# A nanobody against a DUF427 domain from Rothia

Let's begin with a tryptophan. It sits on a loop of our target, a DUF427 domain-containing protein from an unclassified Rothia, and our starting nanobody gathers side chains from its framework and all three CDRs around it. Every structure and binding outcome here is a computed prediction, with no affinity measurement behind it.

Target: MRRYTVRAVASGQEIARTSDALLIEGNFYFPSHDVISEALEPARLRTLCVWKGIARYQHVIVNGERISHGAWVYPLPLPWAWFVKGRVAFDVTQGIDVVQESTQTDINSRENRG

Starting nanobody: QVQLVESGGGLVQAGDSLTLSCAASGRTSSIIMLGWFRQHPGKEREFVASIDVADGSTYYADSVKGRFTISRDDVKNMVYLQMNSLKPEDTAVYYCAAPLPRRFSGAWEITMYWGQGTQVTVSS

Predicted complex (target, then binder):
Amino acid sequence: MRRYTVRAVASGQEIARTSDALLIEGNFYFPSHDVISEALEPARLRTLCVWKGIARYQHVIVNGERISHGAWVYPLPLPWAWFVKGRVAFDVTQGIDVVQESTQTDINSRENRG
Amino acid sequence: QVQLVESGGGLVQAGDSLTLSCAASGRTSSIIMLGWFRQHPGKEREFVASIDVADGSTYYADSVKGRFTISRDDVKNMVYLQMNSLKPEDTAVYYCAAPLPRRFSGAWEITMYWGQGTQVTVSS
């Protein structure tokens, strides 16, 4: 599995890193244990996804900046969507990047593609 | 690259029973969950029922629990929704759905696949 990291664009500060990301409807979902918990502040916003359930939003705190509602999680998804439970997604439109990095084997292959 | 085709919808009276079928074809070996959703006129789709392909575990929306039963025929790649004690509020287009994982750029992408839908109309 290739490694993905979440970084604040302005500072380059890492917020999350995993080799176990899921891509769902254009958003990368990170296991909660792979996210820097100090970078997340609970927010009140909730939204409903028809097949995943209720998303709970969080503010992203990085280098003294607060990115309002920059992350969300499904803590109690619909049972059939169990695979998303507790994973954190990030709003890449708000100065947050998800950057793909390679494992040792994948790094060699990617570097040859230029 | 999974196709889901629903059948069995129709017009019935309140209190009647109806069985919907969903035929899965294509790369069905990667299907891990199958479910039913429904869409009332002018509303968003809502979850109805699901079944885990590996262990057969089932889950139901509260509004249908005790009245609907989901089941699967592994040999035929068919999923069924037995609907009993139908009510006018069950009137909807019913969709079969499956979340499928595939490799994408070094990660797992999960894509929702939907059938075309089958109309169920329950008259009072």
């Amino acid at each position: 599995m290739r490694r993905y990291t979440v970084r604040a664009v302005a500072s380059g500060q890492e917020i999350a890193r995993t080799s176990d990301a899921l891509l769902i409807e254009g958003n990368f979902y990170f296991p909660s244990h792979d996210v820097i918990s100090e970078a997340l502040e609970p927010a009140r916003l909730r939204t409903l996804c028809v097949w995943k359930g209720i998303a709970r939003y969080q503010h992203v705190i990085v280098n003294g900046e607060r990115i309002s509602h920059g992350a969300w999680v499904y803590p109690l998804p619909l049972p059939w969507a169990w695979f998303v439970k507790g994973r954190v997604a990030f709003d890449v439109t708000q100065g947050i990047d998800v950057v793909q990095e390679s494992t040792q084997t994948d790094i060699n292959s990617r570097e040859n593609r230029g | 690259q999974v196709q889901l085709v629903e059948s069995g919808g129709g017009l019935v009276q309140a209190g009647d029973s109806l069985t919907l079928s969903c035929a899965a074809s294509g790369r069905t070996s990667s299907i891990i969950m199958l479910g039913w959703f429904r869409q009332h006129p002018g509303k968003e789709r809502e979850f109805v029922a699901s079944i885990d392909v590996a262990d057969g575990s089932t889950y139901y929306a509260d509004s249908v629990k005790g009245r609907f039963t989901i089941s699967r025929d592994d040999v035929k790649n068919m999923v069924y929704l037995q609907m009993n004690s139908l009510k006018p509020e069950d009137t909807a287009v019913y969709y079969c759905a499956a979340p499928l994982p595939r490799r994408f750029s070094g990660a797992w992408e999960i894509t929702m696949y939907w059938g075309q839908g089958t109309q169920v109309t329950v008259s009072s």

Numbering is sequential along each chain, with no antibody scheme applied. That tryptophan is the target's W80, and its neighbours W51, L78, P79 and F83 complete a hydrophobic patch. Nearby, the binder's CDR3 forms backbone hydrogen bonds with a target strand at L23. We compare each variant with the parent sequence, meaning the best design so far.

## CDR3 and the target strand

We start with E109→K in CDR3, and predicted affinity is much higher. Both side chains lie against the target's L23, but the binder's W108 now adds a backbone hydrogen bond to the target's A21. The target has an acidic residue, E25, close by, so a positive charge plausibly suits this spot better, although no salt bridge appears. K109 joins the parent sequence.

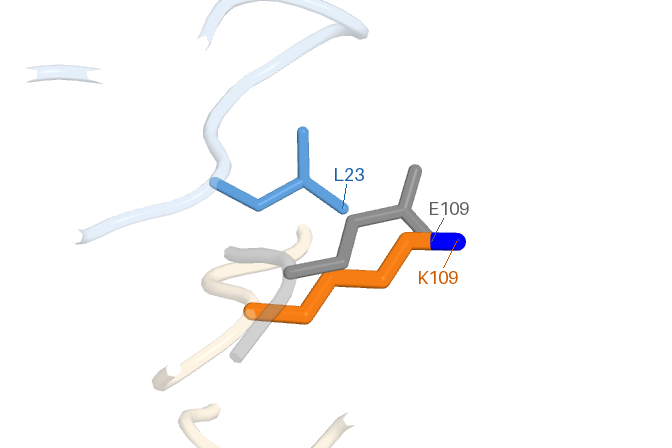
E109→K beside the target's L23, with the old side chain gray, the new one orange and target residues blue. The close-ups each come from a single predicted structure, whose polar contacts are dashed; some don't hold up in repeat predictions, and the text doesn't count them.

Now we combine Y59→I in CDR2 with S105→G and I110→L in CDR3, and the calculation strongly disfavors the result. In the parent, Y59 rests on the target's P79, S105 hydrogen-bonds to its R2, Y4 and Q100, and I110 pairs with its L23 while touching I24 and F83. The variant finds no reliable binding position, and we cannot say which edit is responsible.

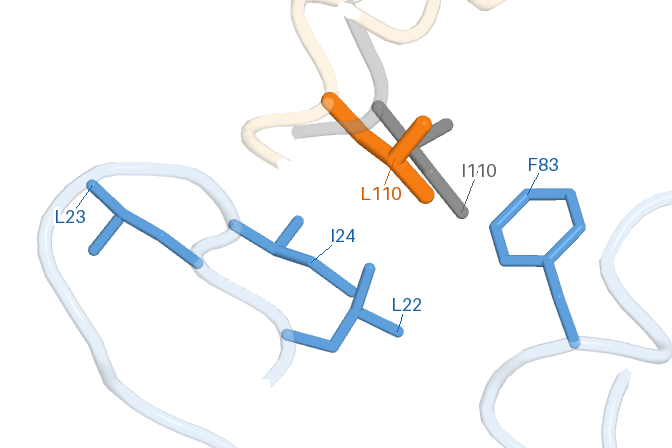
I110→L with the target's L22, L23, I24 and F83.

R102→E, another CDR3 charge reversal, leaves predicted affinity about where it was. Neither side chain keeps a lasting contact with the target, which probably explains why charge matters so little here. We keep R102.

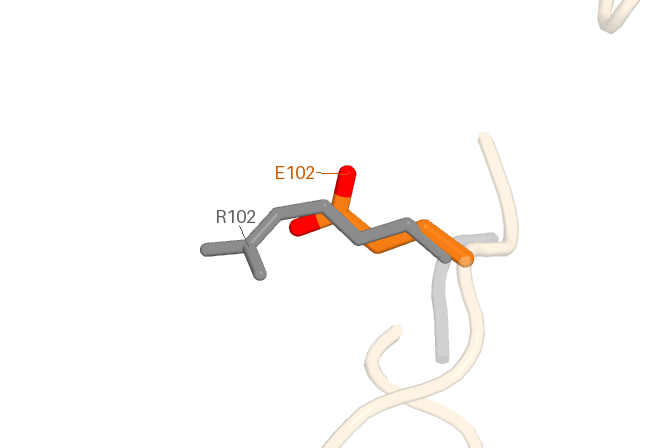
R102→E, with no target residue close enough to draw.

## Around the target's W80

L34→N in CDR1 gives a much poorer predicted binder. The leucine has no stable target contact and the asparagine only grazes W80, so the contacts offer little explanation. This position usually faces a nanobody's core, where a polar amide could unsettle the fold.

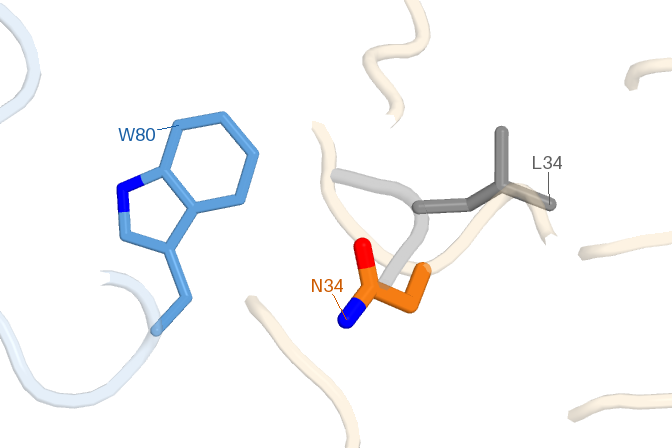
L34→N near the target's W80.

With S50→A in CDR2, the nanobody is less likely to bind, by the model. Alanine sits against the target's W80 just as serine does. The missing hydroxyl may help the local fit, though we see no hydrogen bond from it to the target. Serine stays.

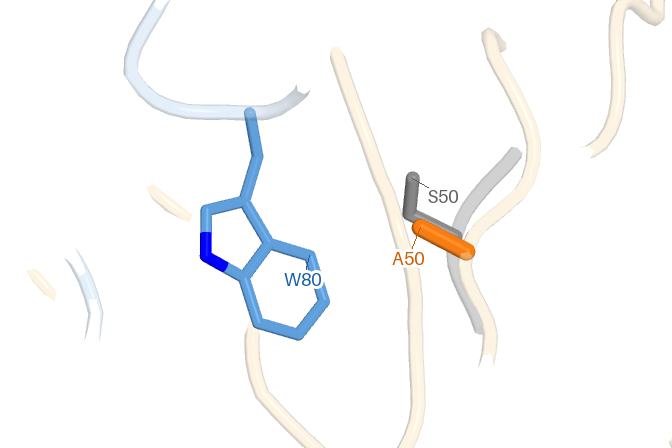
S50→A next to the target's W80.

P99→I, early in CDR3, is favored by the calculation. Proline touches the target's W80 and F83, while isoleucine keeps both and also reaches W51, even as the binder's W114 loses its contact there. A branched hydrocarbon seems to fill the space among these aromatic rings more fully. We carry I99 forward alongside K109.

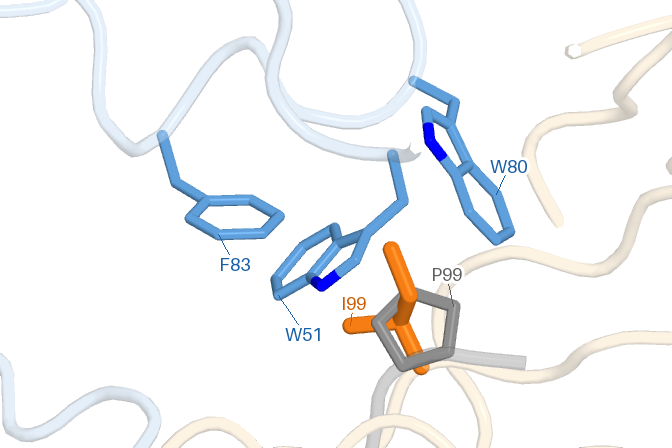
P99→I among the target's W51, W80 and F83.

## Along the CDR3 loop

For F104→Y, predicted affinity is essentially unchanged. Either ring lies on the target's L23, and the added hydroxyl finds no new partner. The parent keeps phenylalanine.

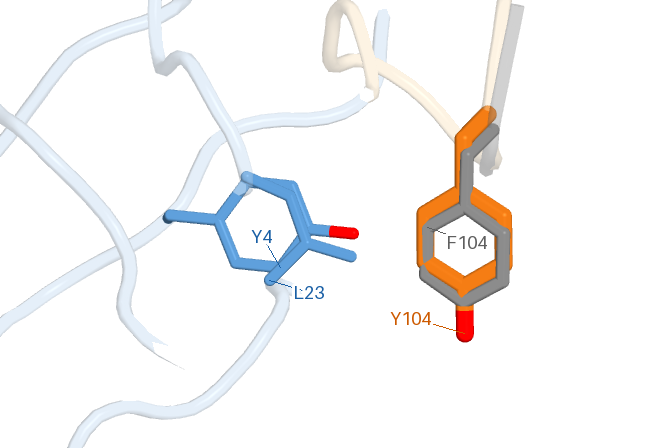
F104→Y with the target's Y4 and L23.

The calculation is similarly indifferent to R103→K. Arginine merely brushes the target's M1, and lysine holds no persistent contact. The binder's framework E44 also slips off the target's V50, at no evident cost. R103 remains.

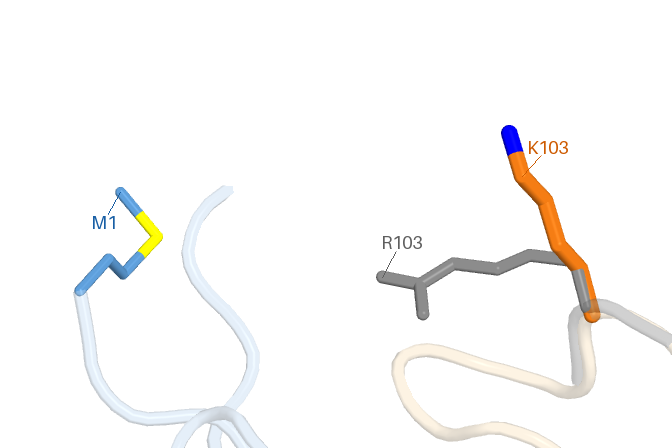
R103→K near the target's M1.

K109→D makes binding far less likely, by the model. Aspartate still touches the target's L23, but other contacts disappear: the binder's E44 with V50, its A107 with A21, and a hydrogen bond from its S105 to Q100. Both acidic residues tried at 109 fare much worse than lysine, which is consistent with repulsion from the target's E25.

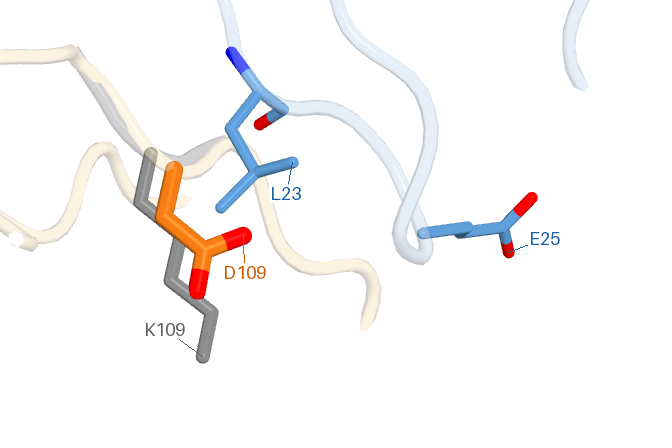
K109→D with the target's L23 and E25.

Taken together, L34→Y, F104→Y and W108→G are heavily disfavored. The binder's residue 34 still just skims W80, residue 104 stays on L23, and glycine 108 preserves the backbone bonds to A21 and L23. Its G106 gains a backbone bond to the target's R2, while its A107 leaves A21.

F104→Y was neutral alone, so suspicion falls on the other edits. Tyrosine might crowd the core, or glycine might loosen the loop, but this variant cannot separate them.

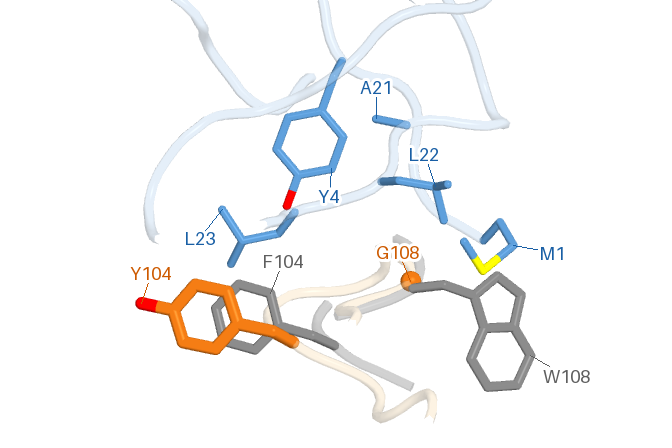
W108→G and F104→Y with the target's M1, Y4, A21, L22 and L23.

## The aromatic patch and its edges

Next come S50→D, I99→T and S105→V, and predicted affinity is far lower. No dependable complex emerges. In the parent, S50 touches the target's W80, I99 contacts W51, W80 and F83, and S105 hydrogen-bonds to Y4 and Q100. The edits put charge and polarity into a hydrophobic patch and remove a bonding hydroxyl, any of which could be costly.

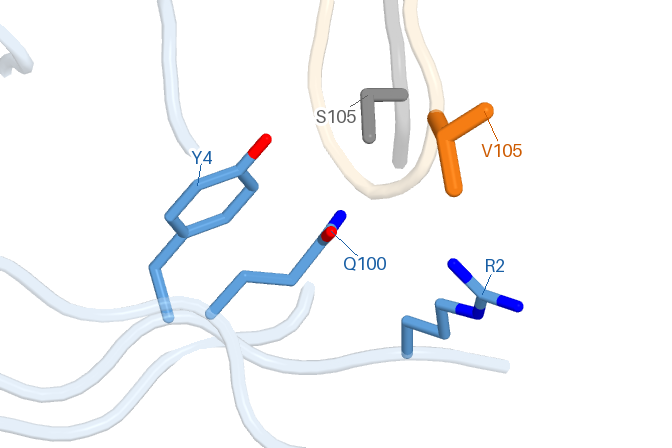
S105→V with the target's R2, Y4 and Q100.

S50→L on its own yields a far poorer predicted binder. Where serine fits against the target's W80, leucine leaves the model unable to place the nanobody with confidence. Space is probably tight here. Since alanine also falls short, smallness alone seems insufficient, and serine's particular size and polarity may both count.

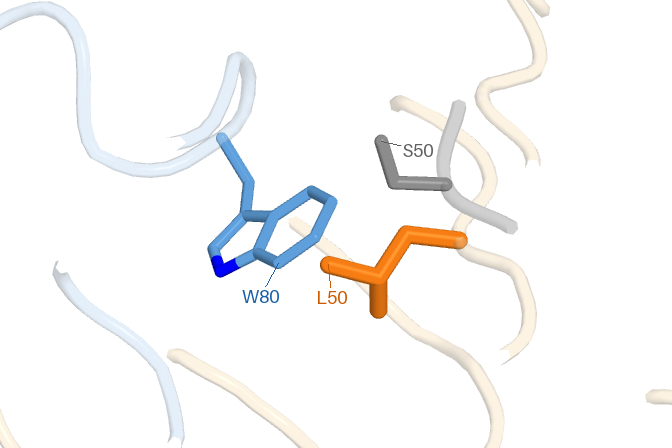
S50→L beside the target's W80.

The calculation comes down firmly against the combination of M33→I, A97→S and I110→Y. The binder's M33 in CDR1 and A97 in CDR3 both line the target's W80 in the parent, while I110 sits against I24 and F83. The variant has no convincing bound arrangement. Both the tryptophan's surroundings and the strand contact are altered, so no single edit takes the blame.

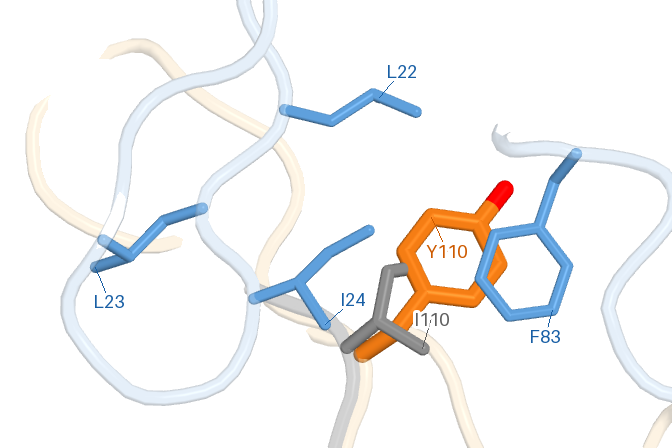
I110→Y with the target's L22, L23, I24 and F83.

I110→F alone is about as likely to bind as the parent, by the model. Phenylalanine retains the backbone bond to the target's L23 and the contact with F83, and trades I24 for L22. An aromatic ring can therefore fit, so ring bulk alone is unlikely to explain the preceding result. We stay with isoleucine.

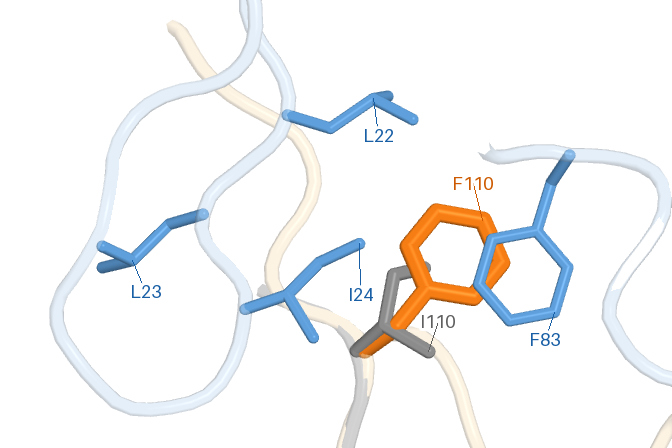
I110→F with the target's L22, L23, I24 and F83.

## CDR3 between the target's D20 and W80

P101→M, W108→R and M112→P together make a better predicted binder. Arginine 108 keeps the backbone bonds to the target's A21 and L23, lies against L22 and forms a salt bridge with D20, although it also approaches the positively charged R87. Residue 101 has no sustained contact before or after, and proline 112 holds W51 but gives up methionine's contact with W80.

Elsewhere, the binder's I32 gains the target's F83, its F37 gains L78, and its W114 returns to W51. The salt bridge is an appealing explanation, but no variant isolates it. All three edits enter the parent sequence.

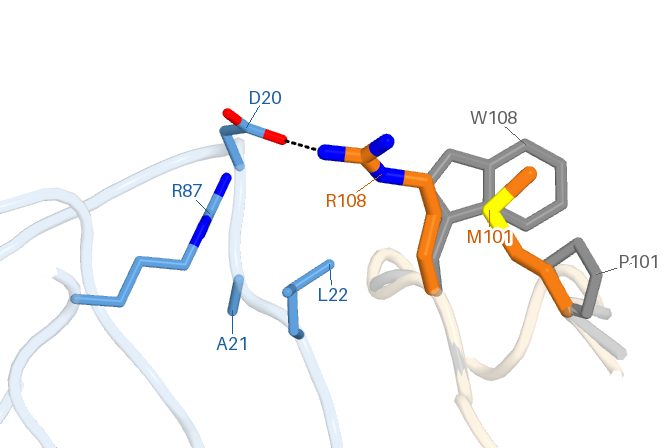
W108→R and P101→M with the target's D20, A21, L22 and R87.

A98→N brings no appreciable shift in predicted affinity. Old and new side chains alike make only glancing contact with the target's W80. The binder's M33 picks up the target's W82 without apparent benefit, and we keep alanine.

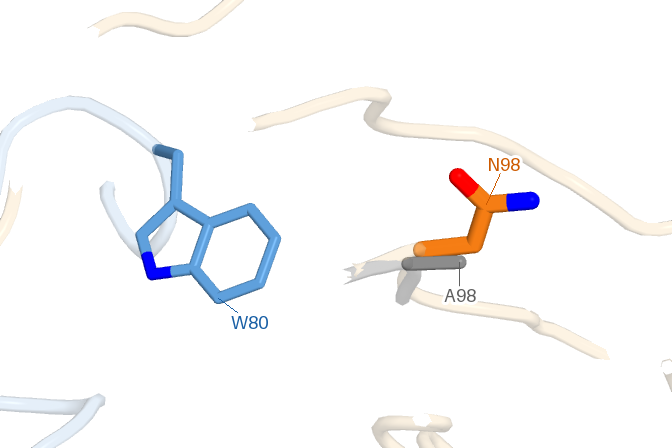
A98→N near the target's W80.

## What this target wants

The best design carries P99→I, P101→M, W108→R, E109→K and M112→P. It is a far better predicted binder than the starting nanobody, and its interface is modelled with confidence.

Final nanobody: QVQLVESGGGLVQAGDSLTLSCAASGRTSSIIMLGWFRQHPGKEREFVASIDVADGSTYYADSVKGRFTISRDDVKNMVYLQMNSLKPEDTAVYYCAAILMRRFSGARKITPYWGQGTQVTVSS

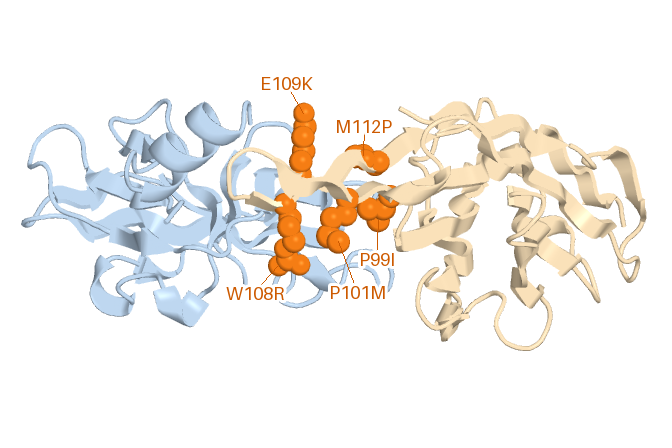
The whole final complex, with the target pale blue, the binder pale orange and side chains that differ from the start as orange spheres.

The predictions favor a close, largely hydrophobic cradle for the target's W80, built from the binder's M33, F37, F47, S50, A97 and I99. Position 50 does best with serine, and position 99 with an isoleucine that spans the target's W51, W80 and F83. The binder's Y59, P112 and W114 cover the rim.

Along the target strand, they favor CDR3 backbone pairing through positions 108 and 110, with hydrophobic isoleucine or phenylalanine at 110 and an aromatic ring at 104. S105 supplies hydrogen bonds, though it is never tested alone. Lysine is clearly preferred at 109, and arginine at 108 complements the target's D20 as part of a favored combination.

The calculations argue against acidic residues at binder position 109, alanine or leucine at 50, and asparagine in place of L34. The edits tried at 98, 102 and 103, where the binder has little contact with the target, make little predicted difference.